The target is an MGMT family protein from Xanthomonadales.

Target sequence: MAATSSSDESTRRILAAVRAIPPGQVAGYGEVAHRAGLPGRARLAARVLAGNGDPELPWHRVLRADGRIAFPEGSAGYREQCQRLRAEGVRVEGGRVKRQRGPRDLDEAVWGPDSGA

Starting binder sequence: SPAEEALVLQFMAAFFAYVIDLKNGPEGEEEAKEVKAFLKEQKKRARELKKKSDYGEYLSALLAAMDQ

Structure prediction before any mutation:
């Protein structure tokens, strides 16, 4: 059994955690890292997403810990992420995602269904 | 192509999240070195993007403001 590089394994786990976010749900960068087995590594999760070459990765479902979109307000990227989230039934107001439990700390939030059907 | 556009958007979203988090400062000397190397690489990408998109110019200005 060949030894796996810890860097390559961390990348794989982070990308898998992002892919596991269902449509209509969101996660913070710290929560992604935590579910990847890398608690406290929100910055690593961001670097991994920035370098990812898979155009189908659901990057739009990943937010800052406070539930805000990281793109500058008014930018094309800001609008695109809002549109993708809204198309999935996610409520976005002022660049911030509204959740049933409130956006106090996405790093420890449990992924739950969006009951706003 | 649409695939190339999606990768640019993914990169920019993650990069802005990373940069915003850095305003709280790196933790320790080793992280400071990693941050510096990462930002240097992103400045090169921003210069390339500047020729082709609004994101490149905006990113360059943001990096300049962060390069204290």
């Amino acid at each position: 059994m060949a030894a796996t590089s810890s860097s390559d394994e961390s990348t794989r786990r982070i990308l898998a955690a992002v892919r596991a976010i269902p449509p209509g749900q969101v996660a913070g960068y710290g929560e992604v890292a935590h579910r990847a087995g890398l608690p406290g590594r929100a910055r690593l999760a961001a670097r991994v997403l920035a370098g990812n070459g898979d155009p189908e990765l659901p990057w739009h479902r990943v937010l800052r810990a406070d539930g805000r979109i990281a793109f500058p307000e008014g930018s094309a990227g800001y609008r695109e992420q809002c549109q993708r989230l809204r198309a999935e039934g996610v409520r976005v107001e002022g660049g911030r995602v509204k959740r049933q439990r409130g956006p106090r700390d996405l790093d420890e939030a449990v992924w739950g269904p969006d009951s706003g059907a | 192509s649409p695939a190339e556009e999606a990768l640019v958007l993914q990169f920019m979203a993650a990069f802005f999240a990373y940069v915003i988090d850095l305003k709280n400062g790196p933790e320790g000397e080793e992280e400071a070195k990693e941050v510096k190397a990462f930002l240097k690489e992103q400045k090169k990408r921003a210069r390339e993007l500047k020729k082709k998109s609004d994101y490149g110019e905006y990113l360059s200005a943001l990096l300049a403001a962060m390069d204290q």

All structures and binding effects described here are predicted by computation; none has been measured.

## Variant 1

Q: Binder Gln10 hydrogen-bonds to target Asn52 and the Leu49 backbone, and rests against Leu57 and Trp59. What does p.Gln10Met do?

A: It scores below the starting design, which remains the current lead. No reliable bound arrangement emerges, so the loss of glutamine's hydrogen bonds is only a possible cause.

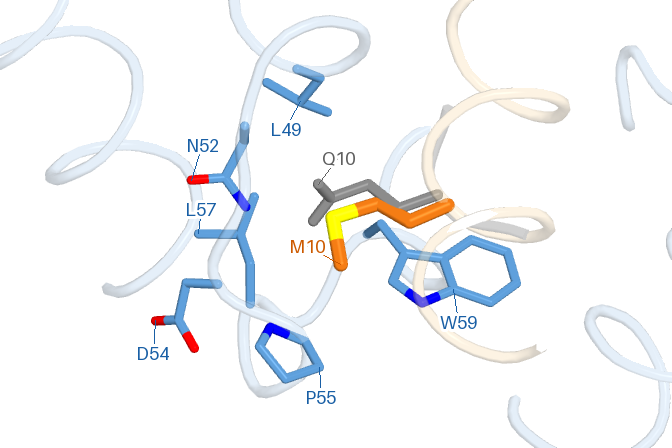
Mutation p.Gln10Met, with the old side chain gray, the new one orange, and target residues including Asn52 and Trp59 blue. Here and below, any dashes link polar atoms that lie close in one sampled model; only those that persist from model to model count as bonds in the text.

## Variant 2

Q: Tyr58, in the binder's third helix, lies against target Pro72. How does p.Tyr58Asp fare?

A: It is predicted to boost binding greatly and becomes the current lead. Asp58 hydrogen-bonds to target Ser75 and the Gly77 backbone. A short carboxylate probably suits this spot, where a target helix begins and exposes backbone NH groups.

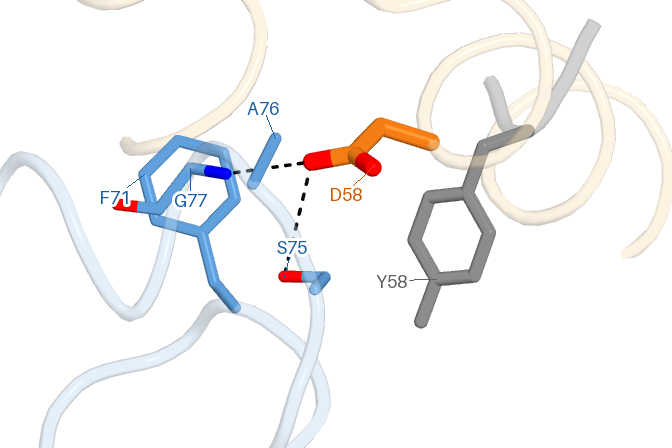
Mutation p.Tyr58Asp beside target Phe71, Ser75, Ala76 and Gly77.

## Variant 3

Q: Binder loop residue Glu27 grazes target Arg43, while Glu30 in the binder's second helix has no lasting contact. What follows from p.Glu27Arg/p.Glu30Pro?

A: The pair is predicted to be neutral and is not kept. Neither new residue engages the target steadily, and binder Glu34 loses its salt bridge to target Arg47 at no apparent net cost.

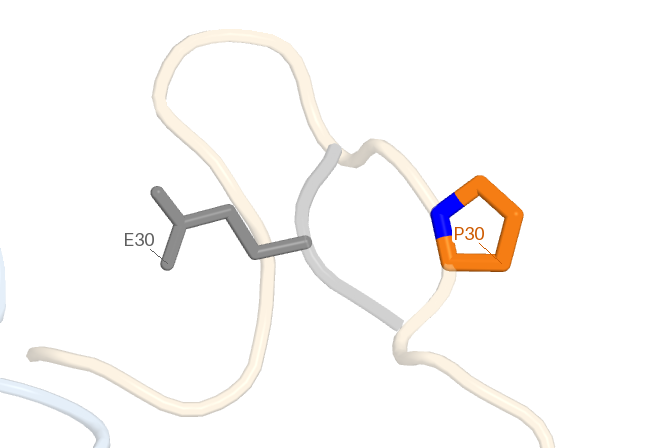
Mutation p.Glu30Pro, with no target residue near enough to show.

## Variant 4

Q: In the current lead, Gln10 hydrogen-bonds to target Asn52 and touches Leu57 and Trp59. What is the effect of p.Gln10Arg?

A: The predicted effect is negative, so glutamine stays. Arginine bonds to the target backbone at Leu49 and Asn52, but placing a charge among hydrophobic side chains may cost more than those bonds return.

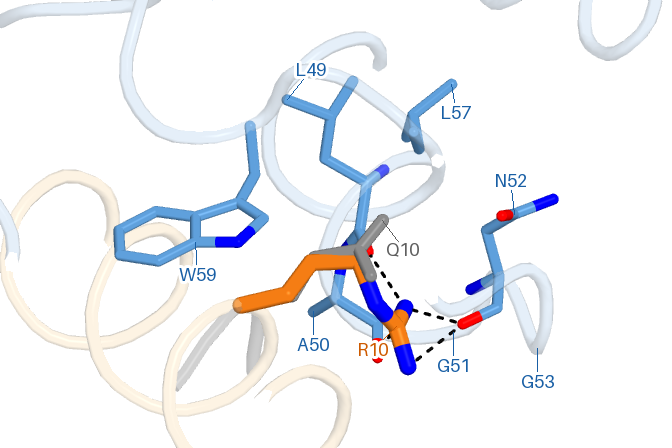
Mutation p.Gln10Arg among target Leu49, Asn52, Leu57 and Trp59.

## Variant 5

Q: Ala13, in the binder's first helix, touches target Trp59 and Phe71, and its backbone hydrogen-bonds to Tyr29. How does p.Ala13Phe compare?

A: It scores far below the current lead. The ring adds contacts with target Val62, Ala70 and Gln81, while binder Ala14 loses touch with target Tyr29. Its bulk likely keeps the helix from seating closely.

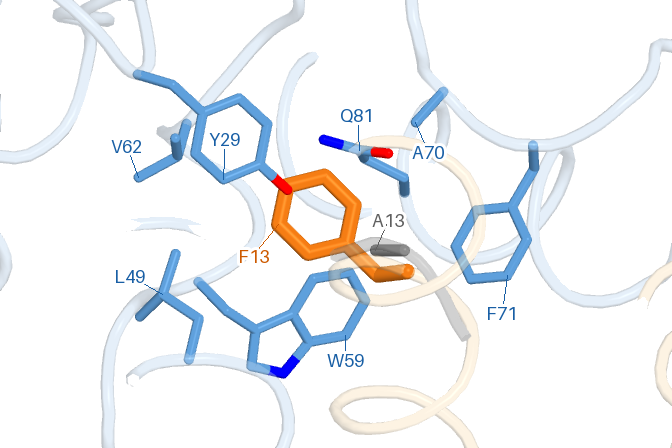
Mutation p.Ala13Phe amid target Tyr29, Trp59, Val62 and Phe71.

## Variant 6

Q: Binder Met12 leans on target Phe71. What happens with p.Met12Glu?

A: It is predicted to be strongly deleterious and is dropped. The complex cannot be modelled with confidence, but a carboxylate is plausibly a poor substitute for a hydrophobic chain covering an aromatic ring.

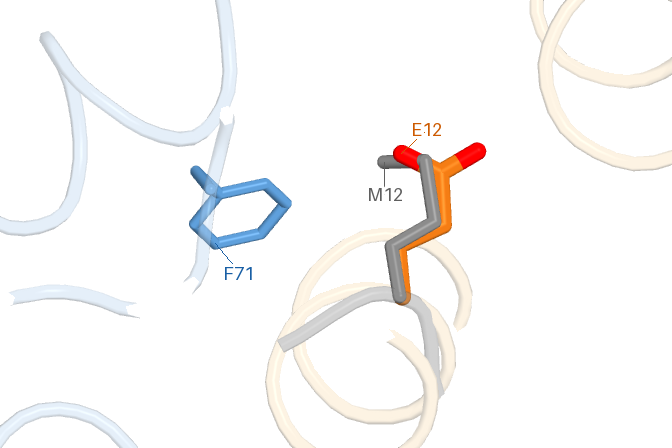
Mutation p.Met12Glu next to target Phe71.

## Variant 7

Q: Binder Gln10 still contacts target Asn52, Leu57 and Trp59, while Gly25 in the binder's loop now lacks a steady partner. What does p.Gln10Met/p.Gly25Asn do?

A: The predicted effect is positive, and both mutations join the current lead. Met10 nestles against the same three residues, and binder Leu22, Asn24 and Asn25 gain backbone hydrogen bonds to target Arg43. Methionine alone was unfavorable earlier, which hints at a role for the loop, but that design lacked Asp58, so neither mutation can take the credit.

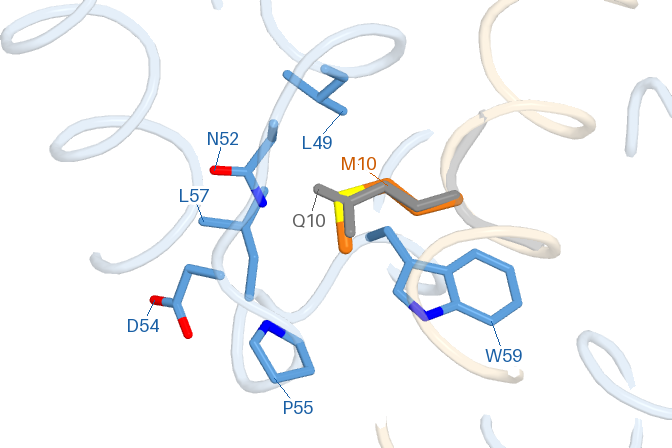
Mutation p.Gln10Met near target Asn52, Leu57 and Trp59.

## Variant 8

Q: Binder Ala13 sits against target Trp59 and Phe71. How does p.Ala13Asn fare?

A: It scores level with the current lead, which keeps alanine. Asparagine retains both contacts and hydrogen-bonds to target Tyr29 and the backbone of Trp59 and Val62. These bonds may only repay the cost of burying an amide.

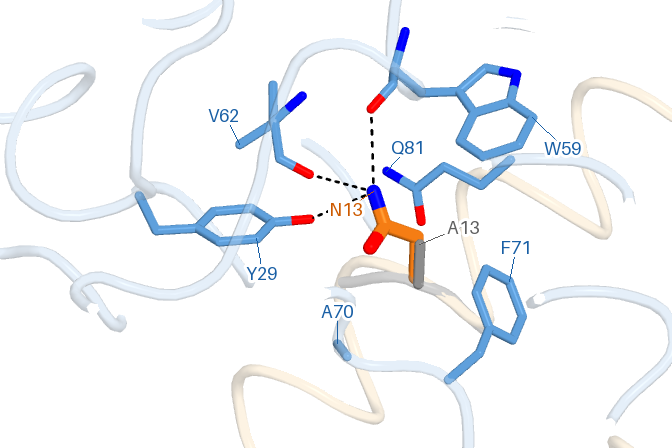
Mutation p.Ala13Asn with target Tyr29, Trp59, Val62 and Phe71.

## Variant 9

Q: Binder Asp58 hydrogen-bonds to target Ser75 and the backbone of Ala76 and Gly77. What follows from p.Asp58Lys?

A: It is predicted to diminish binding sharply, so aspartate stays. No dependable placement is found. Lysine's side chain cannot accept hydrogen bonds, and its positive charge probably suits the start of a helix poorly.

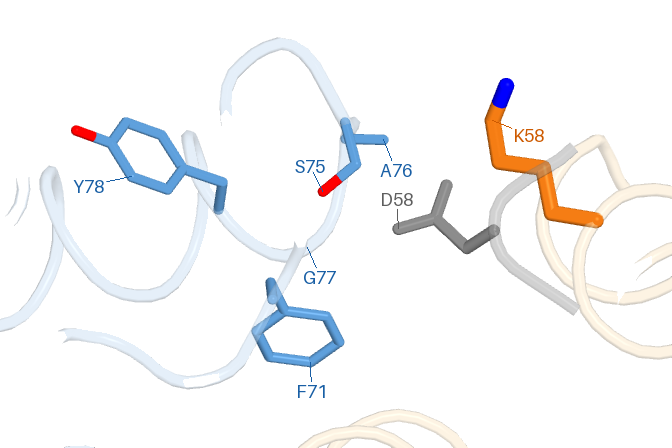
Mutation p.Asp58Lys beside target Ser75, Ala76 and Gly77.

## Variant 10

Q: Binder Glu27 now makes no persistent contact with the target. What is the effect of p.Glu27Pro?

A: It is predicted to be beneficial and becomes the current lead. Proline only brushes target Arg43. Elsewhere, binder Ile20 gains contacts with target Arg64 and Ala70, while binder Asp21 and Leu22 lose some of theirs. These shifts do not clearly explain the gain; proline may stiffen the loop in a useful shape.

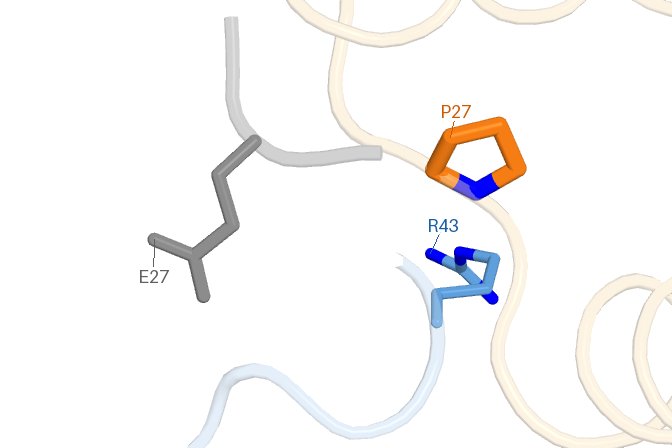
Mutation p.Glu27Pro near target Arg43.

## Variant 11

Q: Tyr18, in the binder's first helix, lies across target Arg43, Ala46 and Arg47. How does p.Tyr18Gln compare?

A: It scores far below the current lead. Glutamine reaches only Ala46 and Arg47, and binder Asp21 loses its backbone hydrogen bond to target Arg43. A broad aromatic ring seems better able to span both arginines.

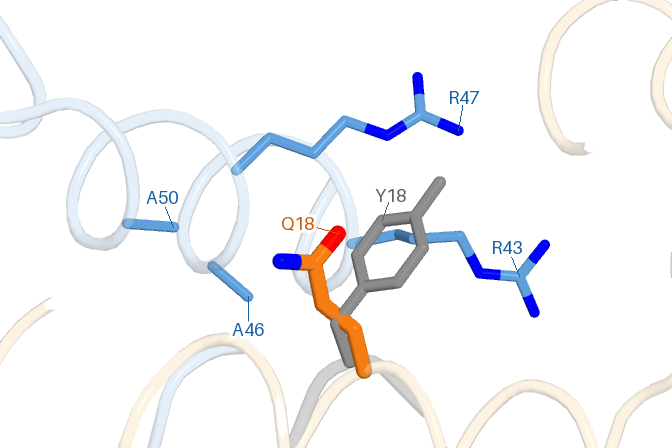
Mutation p.Tyr18Gln facing target Arg43, Ala46 and Arg47.

## Variant 12

Q: Binder Asp21 meets target Arg43 through packing, a salt bridge and a backbone hydrogen bond. What does p.Asp21Gln do?

A: Predicted binding is essentially unchanged, and aspartate stays. Glutamine still touches Arg43 and hydrogen-bonds to it, suggesting that the charge is dispensable.

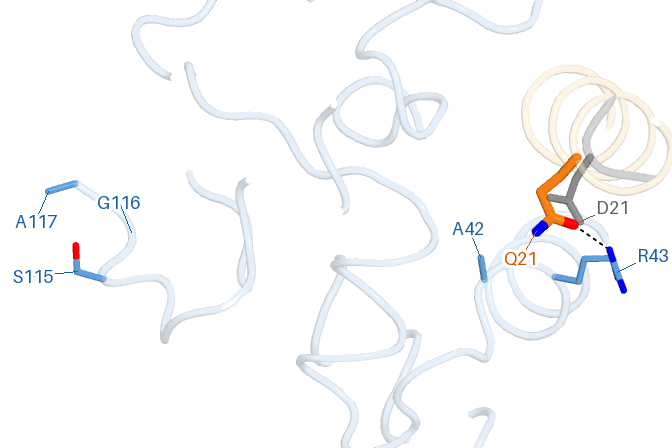
Mutation p.Asp21Gln beside target Ala42 and Arg43.

## Variant 13

Q: Phe38, in the binder's second helix, rests on target Arg47. What happens with p.Phe38Tyr?

A: The mutation is predicted to be neutral and is not adopted. Tyrosine makes the same contact, and its hydroxyl appears to add nothing.

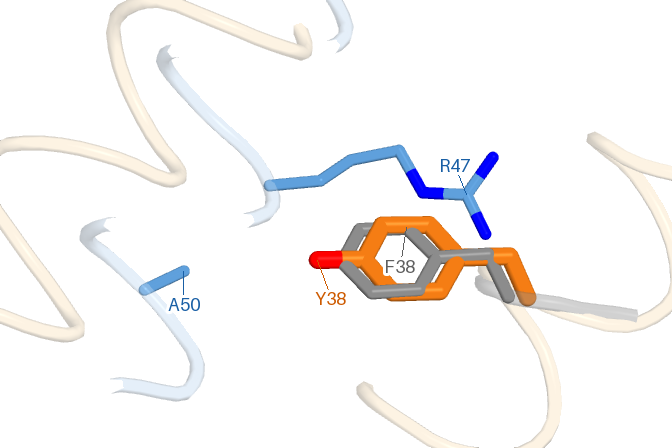
Mutation p.Phe38Tyr next to target Arg47 and Ala50.

## Variant 14

Q: Ala6, early in the binder's first helix, touches target Pro55. How does p.Ala6Gly fare?

A: It scores about even with the current lead, so alanine remains. Glycine gives up Pro55 and just skims target Trp59, implying that the methyl group contributes little.

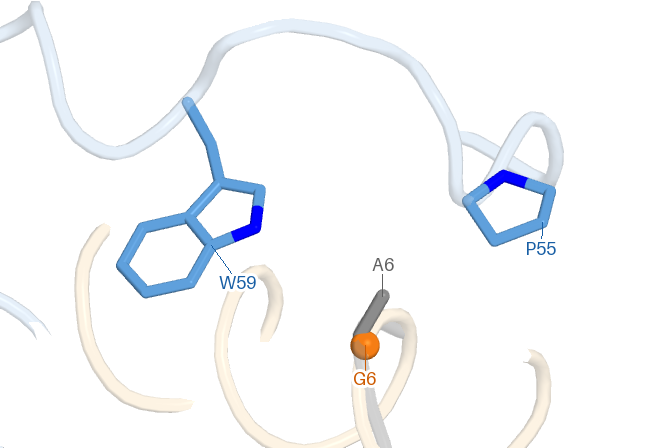
Mutation p.Ala6Gly near target Pro55 and Trp59.

## Variant 15

Q: Binder Asp21 pairs its charge with target Arg43. What follows from p.Asp21Ser?

A: The predicted effect is neutral, leaving the current lead as it is. Serine keeps the packing and backbone bond to Arg43, and a side-chain hydrogen bond replaces the salt bridge. Again the charge seems optional.

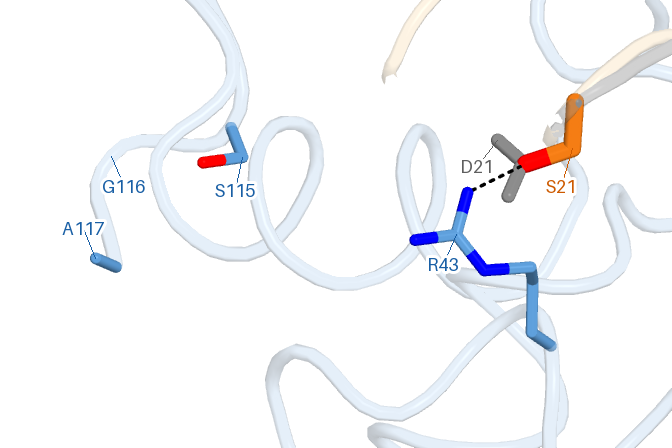
Mutation p.Asp21Ser beside target Arg43.

## Variant 16

Q: Binder Phe16 covers target Ala70, Phe71 and Pro72, and binder Ala17 touches target Tyr29. What does p.Phe16Leu/p.Ala17Leu do?

A: The pair is predicted to diminish binding and is dropped. Leu16 misses target Pro72, while Leu17 extends to target Arg64 and Ala70, and binder Phe11 loses contact with target Ala50. Lost ring packing, crowding at position 17 or both could be responsible.

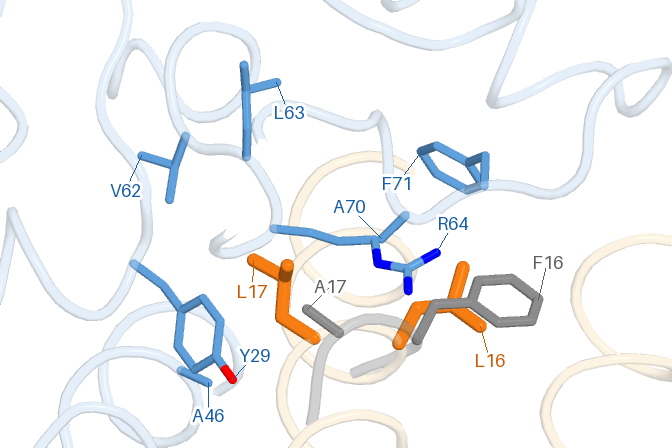
Mutations p.Phe16Leu/p.Ala17Leu with target Tyr29, Arg64, Ala70 and Phe71.

## Variant 17

Q: Binder Ala13 still faces target Trp59 and Phe71. How does p.Ala13Ser compare?

A: It scores on a par with the current lead and is not kept. Serine preserves both contacts, presumably because it is small enough to fit where phenylalanine was not.

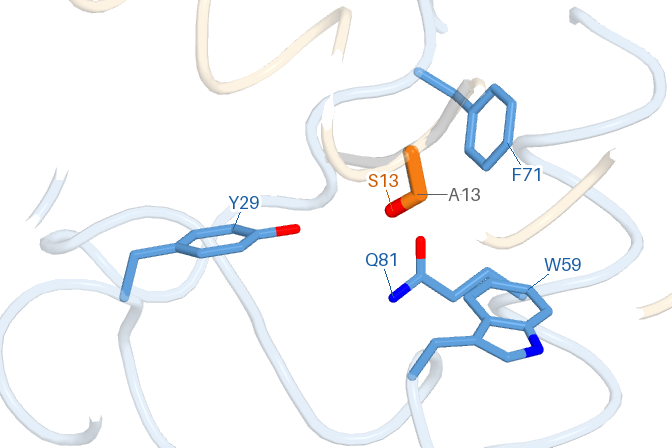
Mutation p.Ala13Ser among target Tyr29, Trp59, Phe71 and Gln81.

## Variant 18

Q: Binder Asp21 makes both polar and packing contacts with target Arg43. What is the effect of p.Asp21Met?

A: It is predicted to be neutral, and aspartate is retained. Methionine lies against target Tyr29, Ala42, Arg43 and Ala46, so wider packing may offset the lost polar bonds.

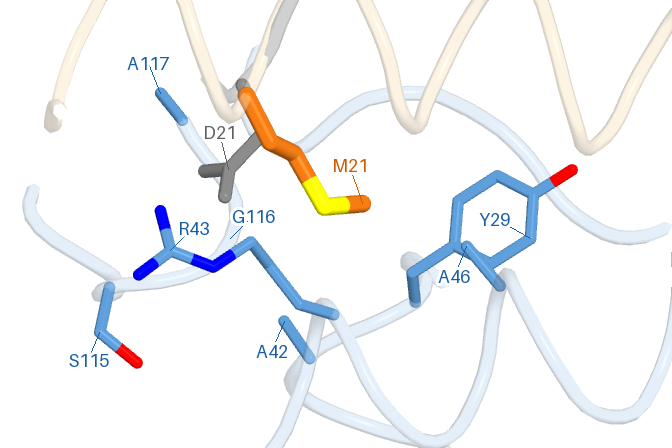
Mutation p.Asp21Met amid target Tyr29, Ala42, Arg43 and Ala46.

## Variant 19

Q: Binder Met10 contacts target Asn52, Leu57 and Trp59, and Arg45 in the binder's second helix hydrogen-bonds to the target's Ala50 backbone. How does p.Met10Phe/p.Arg45Met fare?

A: The pair is predicted to be deleterious and is set aside. Phe10 adds a contact with target Leu49, but Met45 has no stable partner, and binder Ile20 loses touch with target Ala70. The ring's bulk and the missing hydrogen bond are both possible causes.

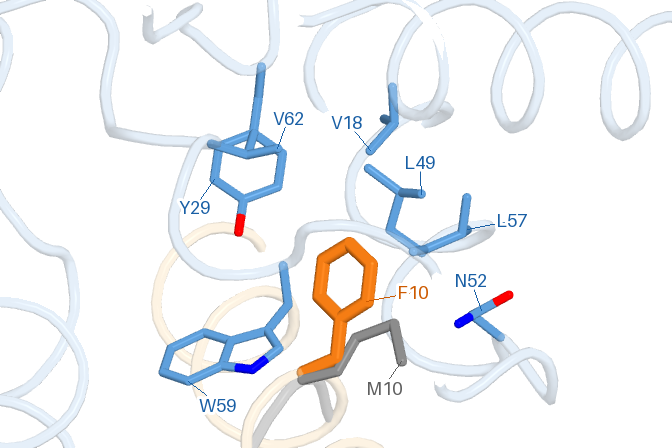
Mutation p.Met10Phe among target Leu49, Asn52, Leu57 and Trp59.

## What the target wants

The best design is variant 10, which carries p.Gln10Met/p.Gly25Asn/p.Glu27Pro/p.Tyr58Asp and scores far above the start.

Final binder sequence: SPAEEALVLMFMAAFFAYVIDLKNNPPGEEEAKEVKAFLKEQKKRARELKKKSDYGEDLSALLAAMDQ

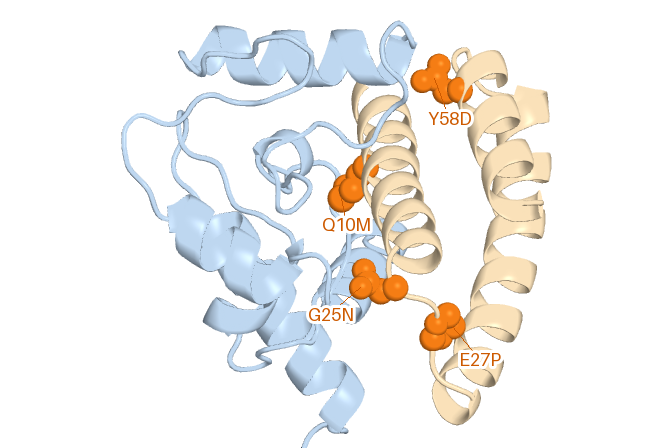
The final complex, with the target pale blue, the binder pale orange, and side chains that differ from the start as orange spheres.

The predictions favor a largely hydrophobic face on the binder's first helix, with Met12 on target Phe71 and the ring of binder Tyr18 across target Arg43 and Arg47. Binder position 13 should stay compact, as alanine, serine or asparagine. The binder's Phe16 with Ala17, and Met10 with Arg45, are preferred to the replacements tried, though only as pairs.

Beyond that helix, the predictions favor aspartate at binder position 58, accepting hydrogen bonds from target Ser75 through Gly77. They also favor a binder loop beside target Arg43 that carries Pro27 and, in combination with Met10, Asn25. Binder position 21 tolerates varied chemistry, and positions 6 and 38 accept conservative changes.

The changes to avoid in the binder, by these predictions, are a bulky ring at 13, glutamate at 12, loss of the ring at 18, and positive charge at 10 or 58.